Nanobody variants against a DUF433 domain-containing protein

The target is a DUF433 domain-containing protein from the Terrabacteria group: MDAHPGIIFRPGPGGRRAGLPGGPDVWEVVRVLRDIEARDEAAIEKTAKLTGLAVYQARTAARYYQEFTNEVDAWIAEVDRQAEEAYPHRTAR

The starting nanobody, numbered sequentially along the chain, is: QVQLVESGGGLVQPGRSLRLSCAASGYTSGWGRRAWYRQAPGKQRELVASISSDGSSQYADSVKGRFTISRDNGKNTVYLQMNSLKPEDTAVYYCNVFGSPYWGQGTQVTVSS

The two are predicted to dock like this:
Amino acid sequence: MDAHPGIIFRPGPGGRRAGLPGGPDVWEVVRVLRDIEARDEAAIEKTAKLTGLAVYQARTAARYYQEFTNEVDAWIAEVDRQAEEAYPHRTAR
Amino acid sequence: QVQLVESGGGLVQPGRSLRLSCAASGYTSGWGRRAWYRQAPGKQRELVASISSDGSSQYADSVKGRFTISRDNGKNTVYLQMNSLKPEDTAVYYCNVFGSPYWGQGTQVTVSS
Repeated sequence: MDAHPGIIFRPGPGGRRAGLPGGPDVWEVVRVLRDIEARDEAAIEKTAKLTGLAVYQARTAARYYQEFTNEVDAWIAEVDRQAEEAYPHRTAR
Repeated sequence: QVQLVESGGGLVQPGRSLRLSCAASGYTSGWGRRAWYRQAPGKQRELVASISSDGSSQYADSVKGRFTISRDNGKNTVYLQMNSLKPEDTAVYYCNVFGSPYWGQGTQVTVSS
């Protein structure tokens, strides 16, 4: 495992999940980051607050996403697809 | 509609305990990190605690040693055990999943003599 400080890998459906030690998975951080109205460093800082990360950890997650965009996007898409199968768009009780 | 329902808030005296519950249905981020946030009047919403799907947890410094987050995978429910409550813990408590834009009504916790 080629883990840098600040990235660890966890098992999961569809393969490995990159994550922050004691913190969230990278795909979880990316979802927070993409939903932030701020840009650049301000977005990183807000993401860190909302995810309980040090700023350098949030930046590490963002950099991982830049290098492994398809991996992270595929994870987000698979999670969304499985949620759709378990709970179709129709009104559920 | 994503449904995260908070319950268990109330009025308590300092030093007492409360246990909050967060039941989830309509699950769109089932492997996401579940979290409790709180917001006091005039303050920004802050992370209190979070727990991963495999049970690893994190806490804000202000609650370490007093609060415990836990999850019951069979019930899709997350709990926040709040011990040694202080007036500074007074807030509306919300549960969420990281990256979810949906915020419910929350549950009020008031710690007062």

All structures and binding effects described here are predicted by computation and have not been measured.

Thr28Ile + Trp31Phe, both in CDR1, ranks better than the starting design and becomes the baseline. Trp31 lies against target Pro13, Trp75, Val79 and Gln82. The pose shifts, and the smaller Phe31 keeps Val79 and Gln82 while adding Ala83. Thr28 only grazes the target and Ile28 makes no lasting contact, so the ring may matter more, but neither replacement is isolated.

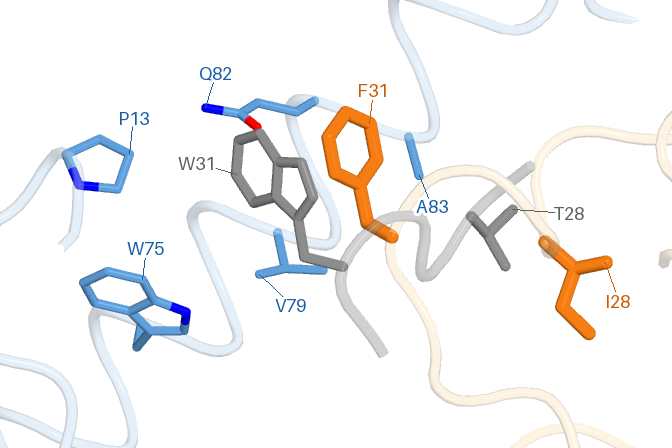
Trp31Phe and Thr28Ile with target Pro13, Trp75, Val79, Gln82 and Ala83; old side chains are gray, new ones orange and target residues blue. Each close-up shows one of several predicted models, with close polar atoms joined by dashes; the text goes by what most predictions agree on, which may be fewer bonds.

Gly26Leu + Phe31Leu + Gly99Asp is a large predicted loss. No reliable pose emerges, so only the old contacts offer clues. The variant removes the aromatic ring from target Val79, Gln82 and Ala83, and puts a negative charge in CDR3 where Gly99 skirts target Arg31, Val32 and Asp35. Either could hurt, as could losing two flexible glycines.

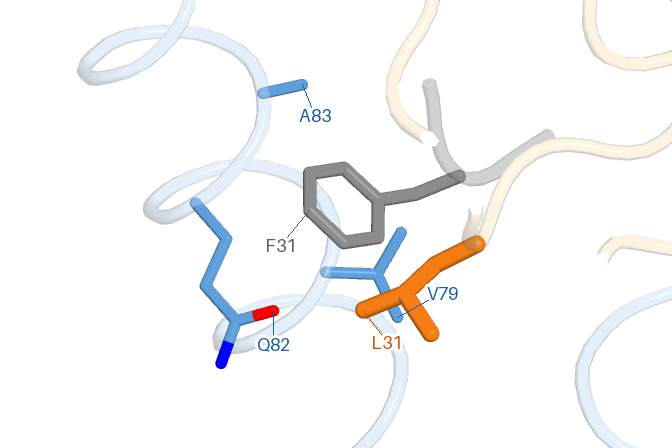
Phe31Leu, laid onto the baseline pose, with target Val79, Gln82 and Ala83.

Ser57Thr, in CDR2, ranks about level with the baseline and is not kept. Ser57 has no stable contact and threonine merely brushes target Gly22, so the added methyl group seems to have little to work with.

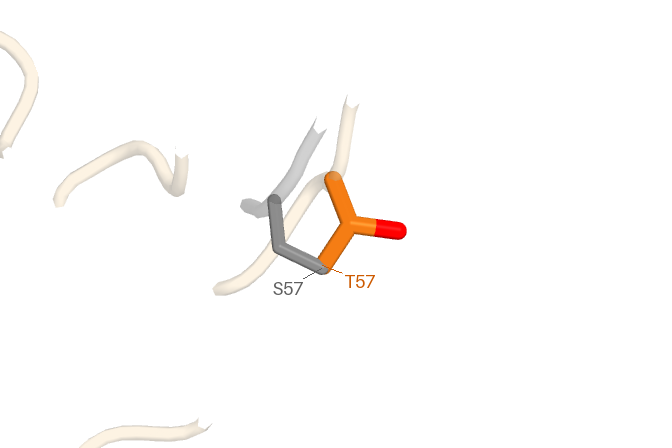
Ser57Thr, with no target residue near enough to be drawn.

Phe31Trp + Arg33Pro + Gly99Ala is computed to be strongly unfavorable. The complex cannot be modelled with confidence. In the baseline, Arg33 of CDR1 rests on target Pro24 and forms a salt bridge with target Glu28. Proline has neither a charge nor a backbone NH to offer that acid, which makes it a plausible cause, though the other two replacements may contribute.

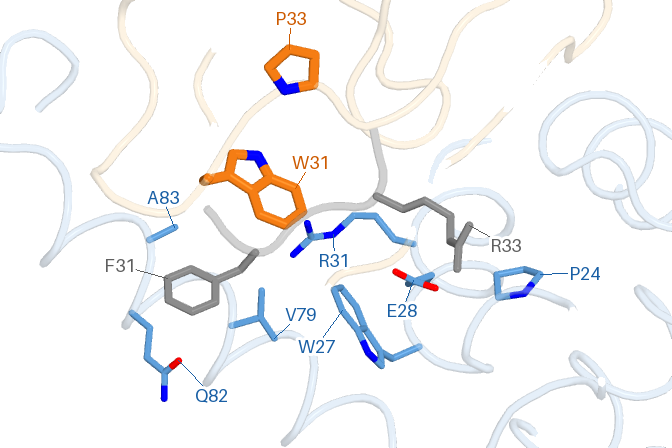
Phe31Trp and Arg33Pro, laid onto the baseline pose, with target Pro24, Trp27, Glu28, Arg31, Val79, Gln82 and Ala83.

Ser52Tyr + Gly99Asp also ranks far worse, with no dependable pose. Ser52 of CDR2 sits at the edge of target Glu28, where a tyrosine ring may not fit. Asp99 could again be repelled by target Asp35, and the two effects cannot be separated.

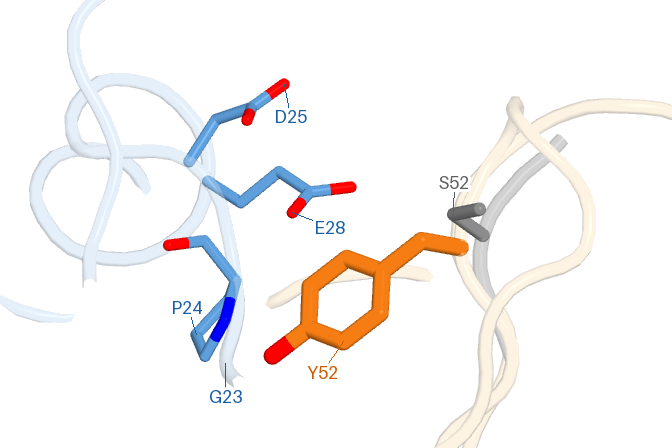
Ser52Tyr, laid onto the baseline pose, with target Gly23, Pro24, Asp25 and Glu28.

Phe31Leu + Phe98Lys brings a large predicted loss. Both aromatic contacts are replaced at once, and the binder's placement becomes uncertain. Phe98 of CDR3 covers target Pro24, Glu28, Val32 and Thr51. Lysine might pair with the glutamate, but it is probably a poor cover for the nonpolar surface around it.

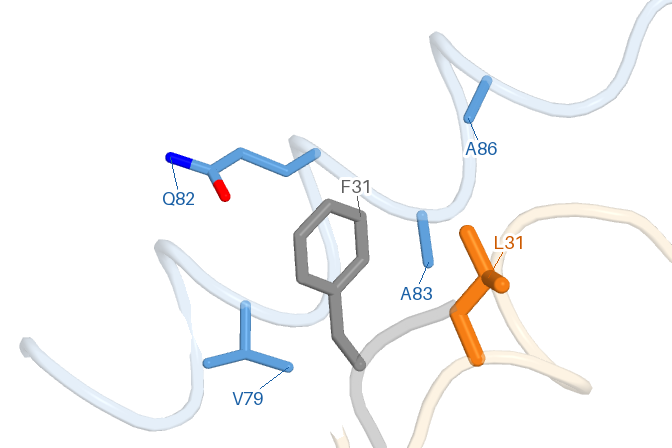
Phe31Leu, laid onto the baseline pose, with target Val79, Gln82, Ala83 and Ala86.

Arg33Thr alone is computed to be about neutral and is not adopted. The salt bridge to target Glu28 gives way to hydrogen bonds from both the side chain and backbone of Thr33, and the pose shifts. Binder Gln1, Tyr27 and Phe31 gain packing on target Tyr87, Gln82 and Pro13, respectively. Meanwhile Phe31 leaves Gln82, and framework Tyr37 and Gln44 lose their packing on target Leu50 and hydrogen bond to target Lys49. The trades appear to cancel.

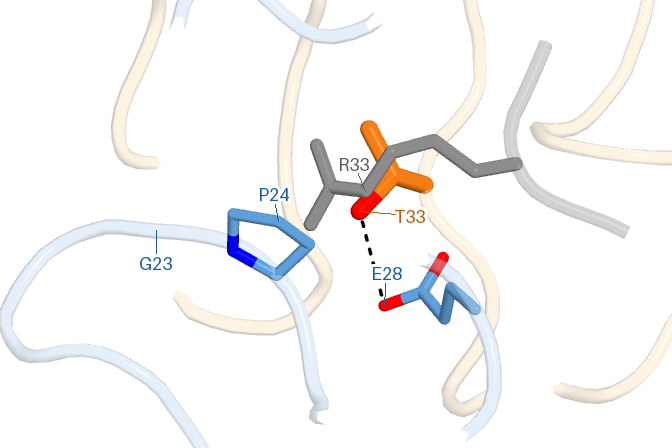
Arg33Thr with target Gly23, Pro24 and Glu28.

Arg33Thr + Ser52Thr + Pro101Arg is a predicted gain and becomes the baseline. Thr33 again hydrogen bonds to target Glu28, and Thr52 packs on target Gly23, whose lack of a side chain allows a close approach. In CDR3, Arg101 forms a salt bridge with target Asp35, where proline had no lasting contact. The pose shifts: binder Phe31 leaves Gln82 for target Pro13, Arg17 and Trp75, and binder Gln58 loses its hydrogen bonds to the backbone of target Thr51 and Gly52. Since Arg33Thr alone is neutral, the gain probably requires one or both of the other replacements.

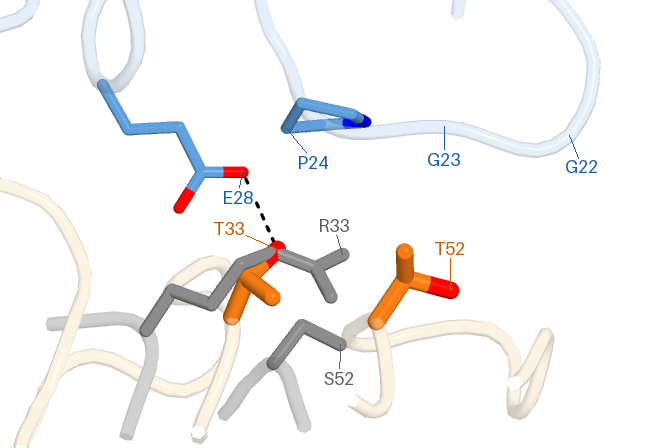
Arg33Thr and Ser52Thr with target Gly22, Gly23, Pro24 and Glu28.

Gly26Lys + Thr52Asn ranks worse. Lys26 only skims target Tyr87 and Pro88, little more than glycine does. Asn52 stays on target Gly23 and hydrogen bonds to the backbone of target Gly22, as does binder Gln58. These added bonds leave the loss unexplained.

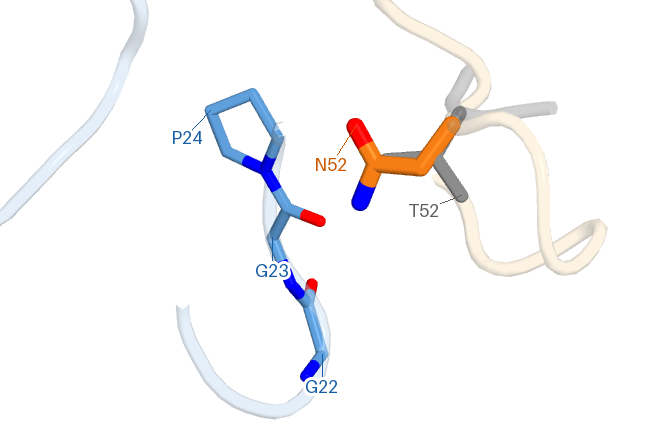
Thr52Asn with target Gly22, Gly23 and Pro24.

Tyr27Arg + Gly32Ala, in CDR1, is computed to be favorable and is carried forward. Tyr27 hydrogen bonds to target Gln82 and lies along Gln82, Ala83, Ala86 and Tyr87, whereas Arg27 just reaches Ala86. Ala32, however, turns glycine's faint contact with target Trp27 into packing, and binder Ser53 gains a hydrogen bond to target Arg17. A methyl group against the indole, perhaps with a steadier loop, may outweigh the lost tyrosine contacts, although neither replacement is tested alone.

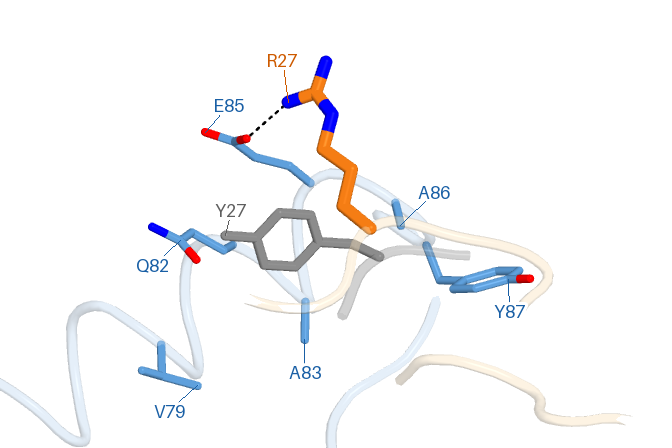
Tyr27Arg with target Val79, Gln82, Ala83, Glu85, Ala86 and Tyr87.

Phe98Ile gives a predicted loss. Isoleucine keeps target Glu28 and Thr51 but no longer packs on target Pro24, and a new hydrogen bond from binder Gln58 to the target Gly22 backbone does not compensate. The flat ring seems to span this patch better than a shorter, branched side chain.

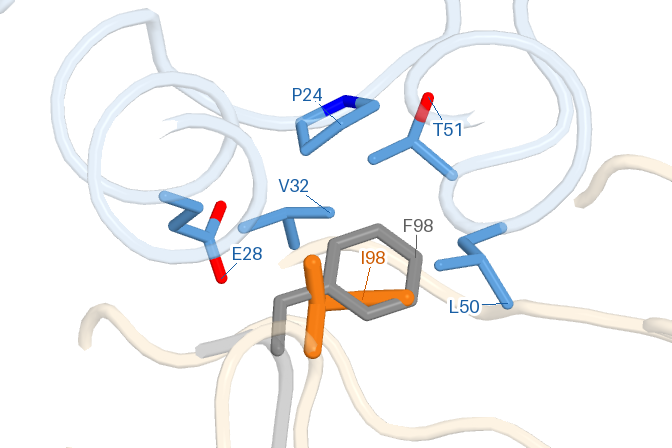
Phe98Ile with target Pro24, Glu28, Val32, Leu50 and Thr51.

Gly26Tyr + Thr33Leu ranks far worse and yields no credible pose. Leucine has no side-chain donor to replace the hydrogen bond from Thr33 to target Glu28, and could shield that acid from water. The bulky Tyr26, replacing a glycine at the fringe of target Tyr87, may also disturb CDR1.

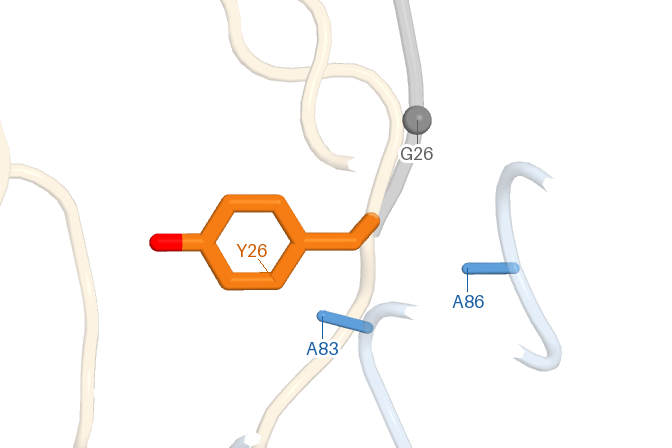
Gly26Tyr with target Ala83 and Ala86.

Phe31Trp + Thr52Ser, which restores two starting residues, is computed to be unfavorable. Trp31 keeps target Pro13, Arg17 and Trp75 and adds Trp27, while Ser52 loses the packing on target Gly23. The missing methyl group is the more visible defect, but the larger ring could also fit less well despite its extra contact.

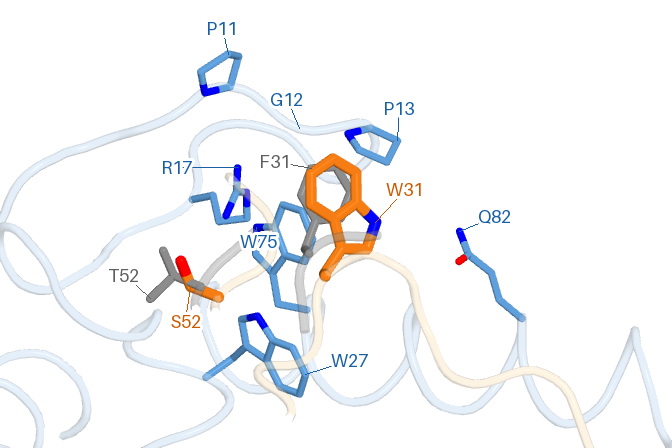
Phe31Trp and Thr52Ser with target Pro11, Gly12, Pro13, Arg17, Trp27, Trp75 and Gln82.

Gly99Ser ranks better and becomes the baseline. Glycine lightly touches target Arg31 and Val32, and serine touches Val32 and Leu50 just as lightly. Binder Gln58 gains the hydrogen bond to the target Gly22 backbone, but that bond also appears in variants that rank worse. The contacts give no clear reason for the gain, though serine may restrain CDR3.

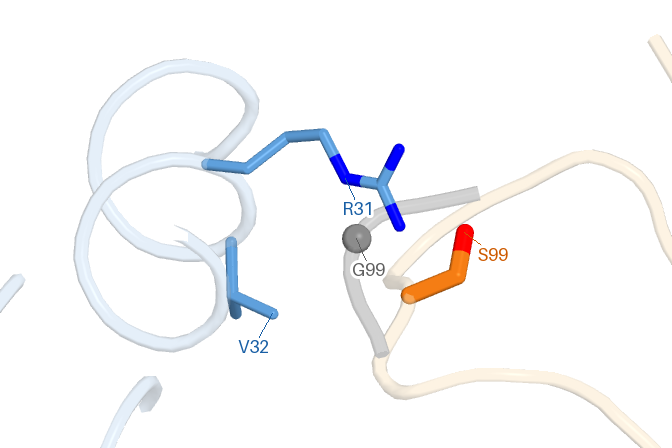
Gly99Ser with target Arg31 and Val32.

Thr33His + Ser56Asn is a large predicted loss, leaving no trustworthy pose. Histidine is polar, but its ring may be unable to reproduce the close hydrogen bonding of Thr33 to target Glu28. Asn56 also enlarges a CDR2 serine that rests on target Gly22, so either site could be responsible.

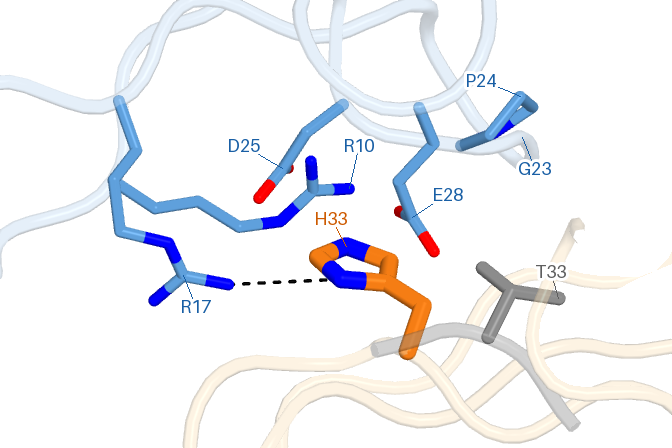
Thr33His with target Arg10, Arg17, Gly23, Pro24, Asp25 and Glu28.

Ala32Pro is computed to be strongly unfavorable. Proline still packs on target Trp27 and adds Glu28, and the backbone of binder Phe98 gains a hydrogen bond to target Arg31. However, binder Ser29 comes off target Val79, and Phe31 loses target Pro13 and Trp75. The rigid proline backbone probably reshapes CDR1 and pulls its neighbors out of place.

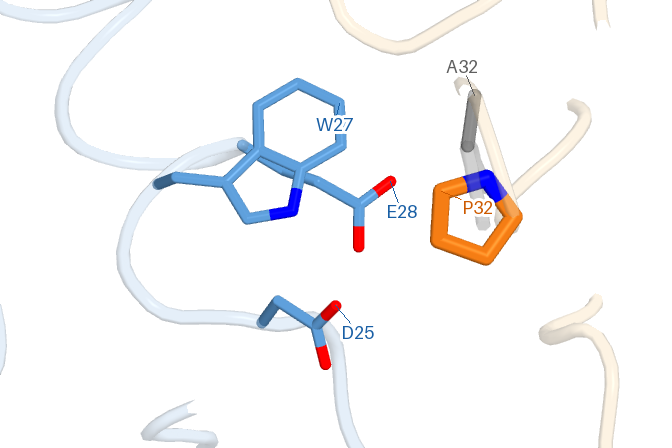
Ala32Pro with target Asp25, Trp27 and Glu28.

Thr52Ser + Phe98Leu ranks worse. Ser52 only grazes target Gly22, Gly23 and Pro24, and Leu98 holds target Pro24 and Thr51 but loses Glu28. Both replacements thin the packing, consistent with the earlier results at these positions, though their shares of the loss are unknown.

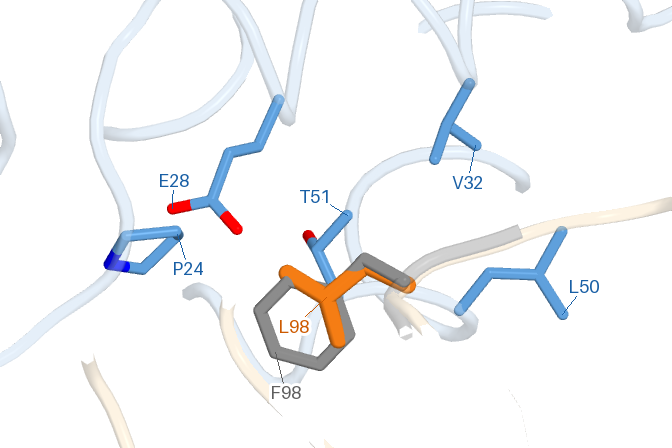
Phe98Leu with target Pro24, Glu28, Val32, Leu50 and Thr51.

The best design is the baseline set by Gly99Ser, which carries Tyr27Arg + Thr28Ile + Trp31Phe + Gly32Ala + Arg33Thr + Ser52Thr + Gly99Ser + Pro101Arg. It ranks far better than the start and has a confidently predicted interface. Its sequence is: QVQLVESGGGLVQPGRSLRLSCAASGRISGFATRAWYRQAPGKQRELVASITSDGSSQYADSVKGRFTISRDNGKNTVYLQMNSLKPEDTAVYYCNVFSSRYWGQGTQVTVSS

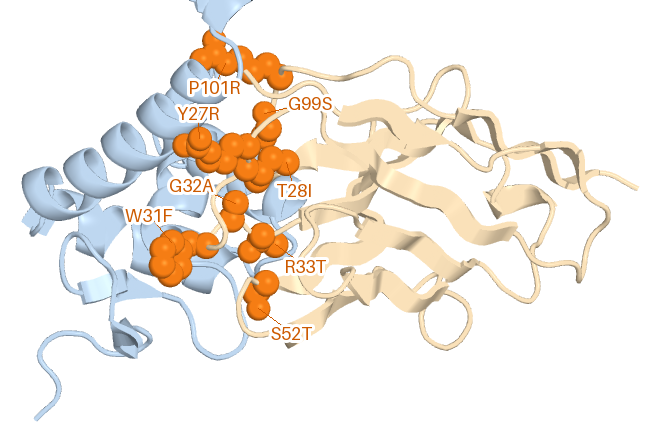
The final complex, with the target pale blue, the binder pale orange and side chains that differ from the start as orange spheres.

Against this target, the predictions favor two aromatic contacts with small, closely fitting residues nearby. Binder Phe31 covers target Pro13, Arg17 and Trp75, and binder Phe98 spans target Pro24, Glu28 and Thr51. Binder position 32 suits alanine against target Trp27, and position 52 suits threonine against target Gly23. Position 33 appears to need a well-placed donor for target Glu28, which threonine or arginine can supply. Serine is preferred to glycine at binder position 99.

Around this core, the final model pairs opposite charges: binder Arg101 with target Asp35, binder Arg27 with target Glu85, and binder Asp54 with target Arg10. Binder Ser53 and Gln58 hydrogen bond to target Arg17 and the Gly22 backbone, while framework Tyr37, Gln44 and Leu47 hold the target stretch from Lys49 to Thr51. None of these contacts is tested by a single replacement.

The clearest binder replacements to avoid are proline at 32 and isoleucine at 98, each unfavorable on its own. With less certainty, since they occur only in combinations, the predictions also disfavor leucine at 31, proline, leucine or histidine at 33, serine, asparagine or tyrosine at 52, leucine or lysine at 98, aspartate at 99 and large side chains at 26.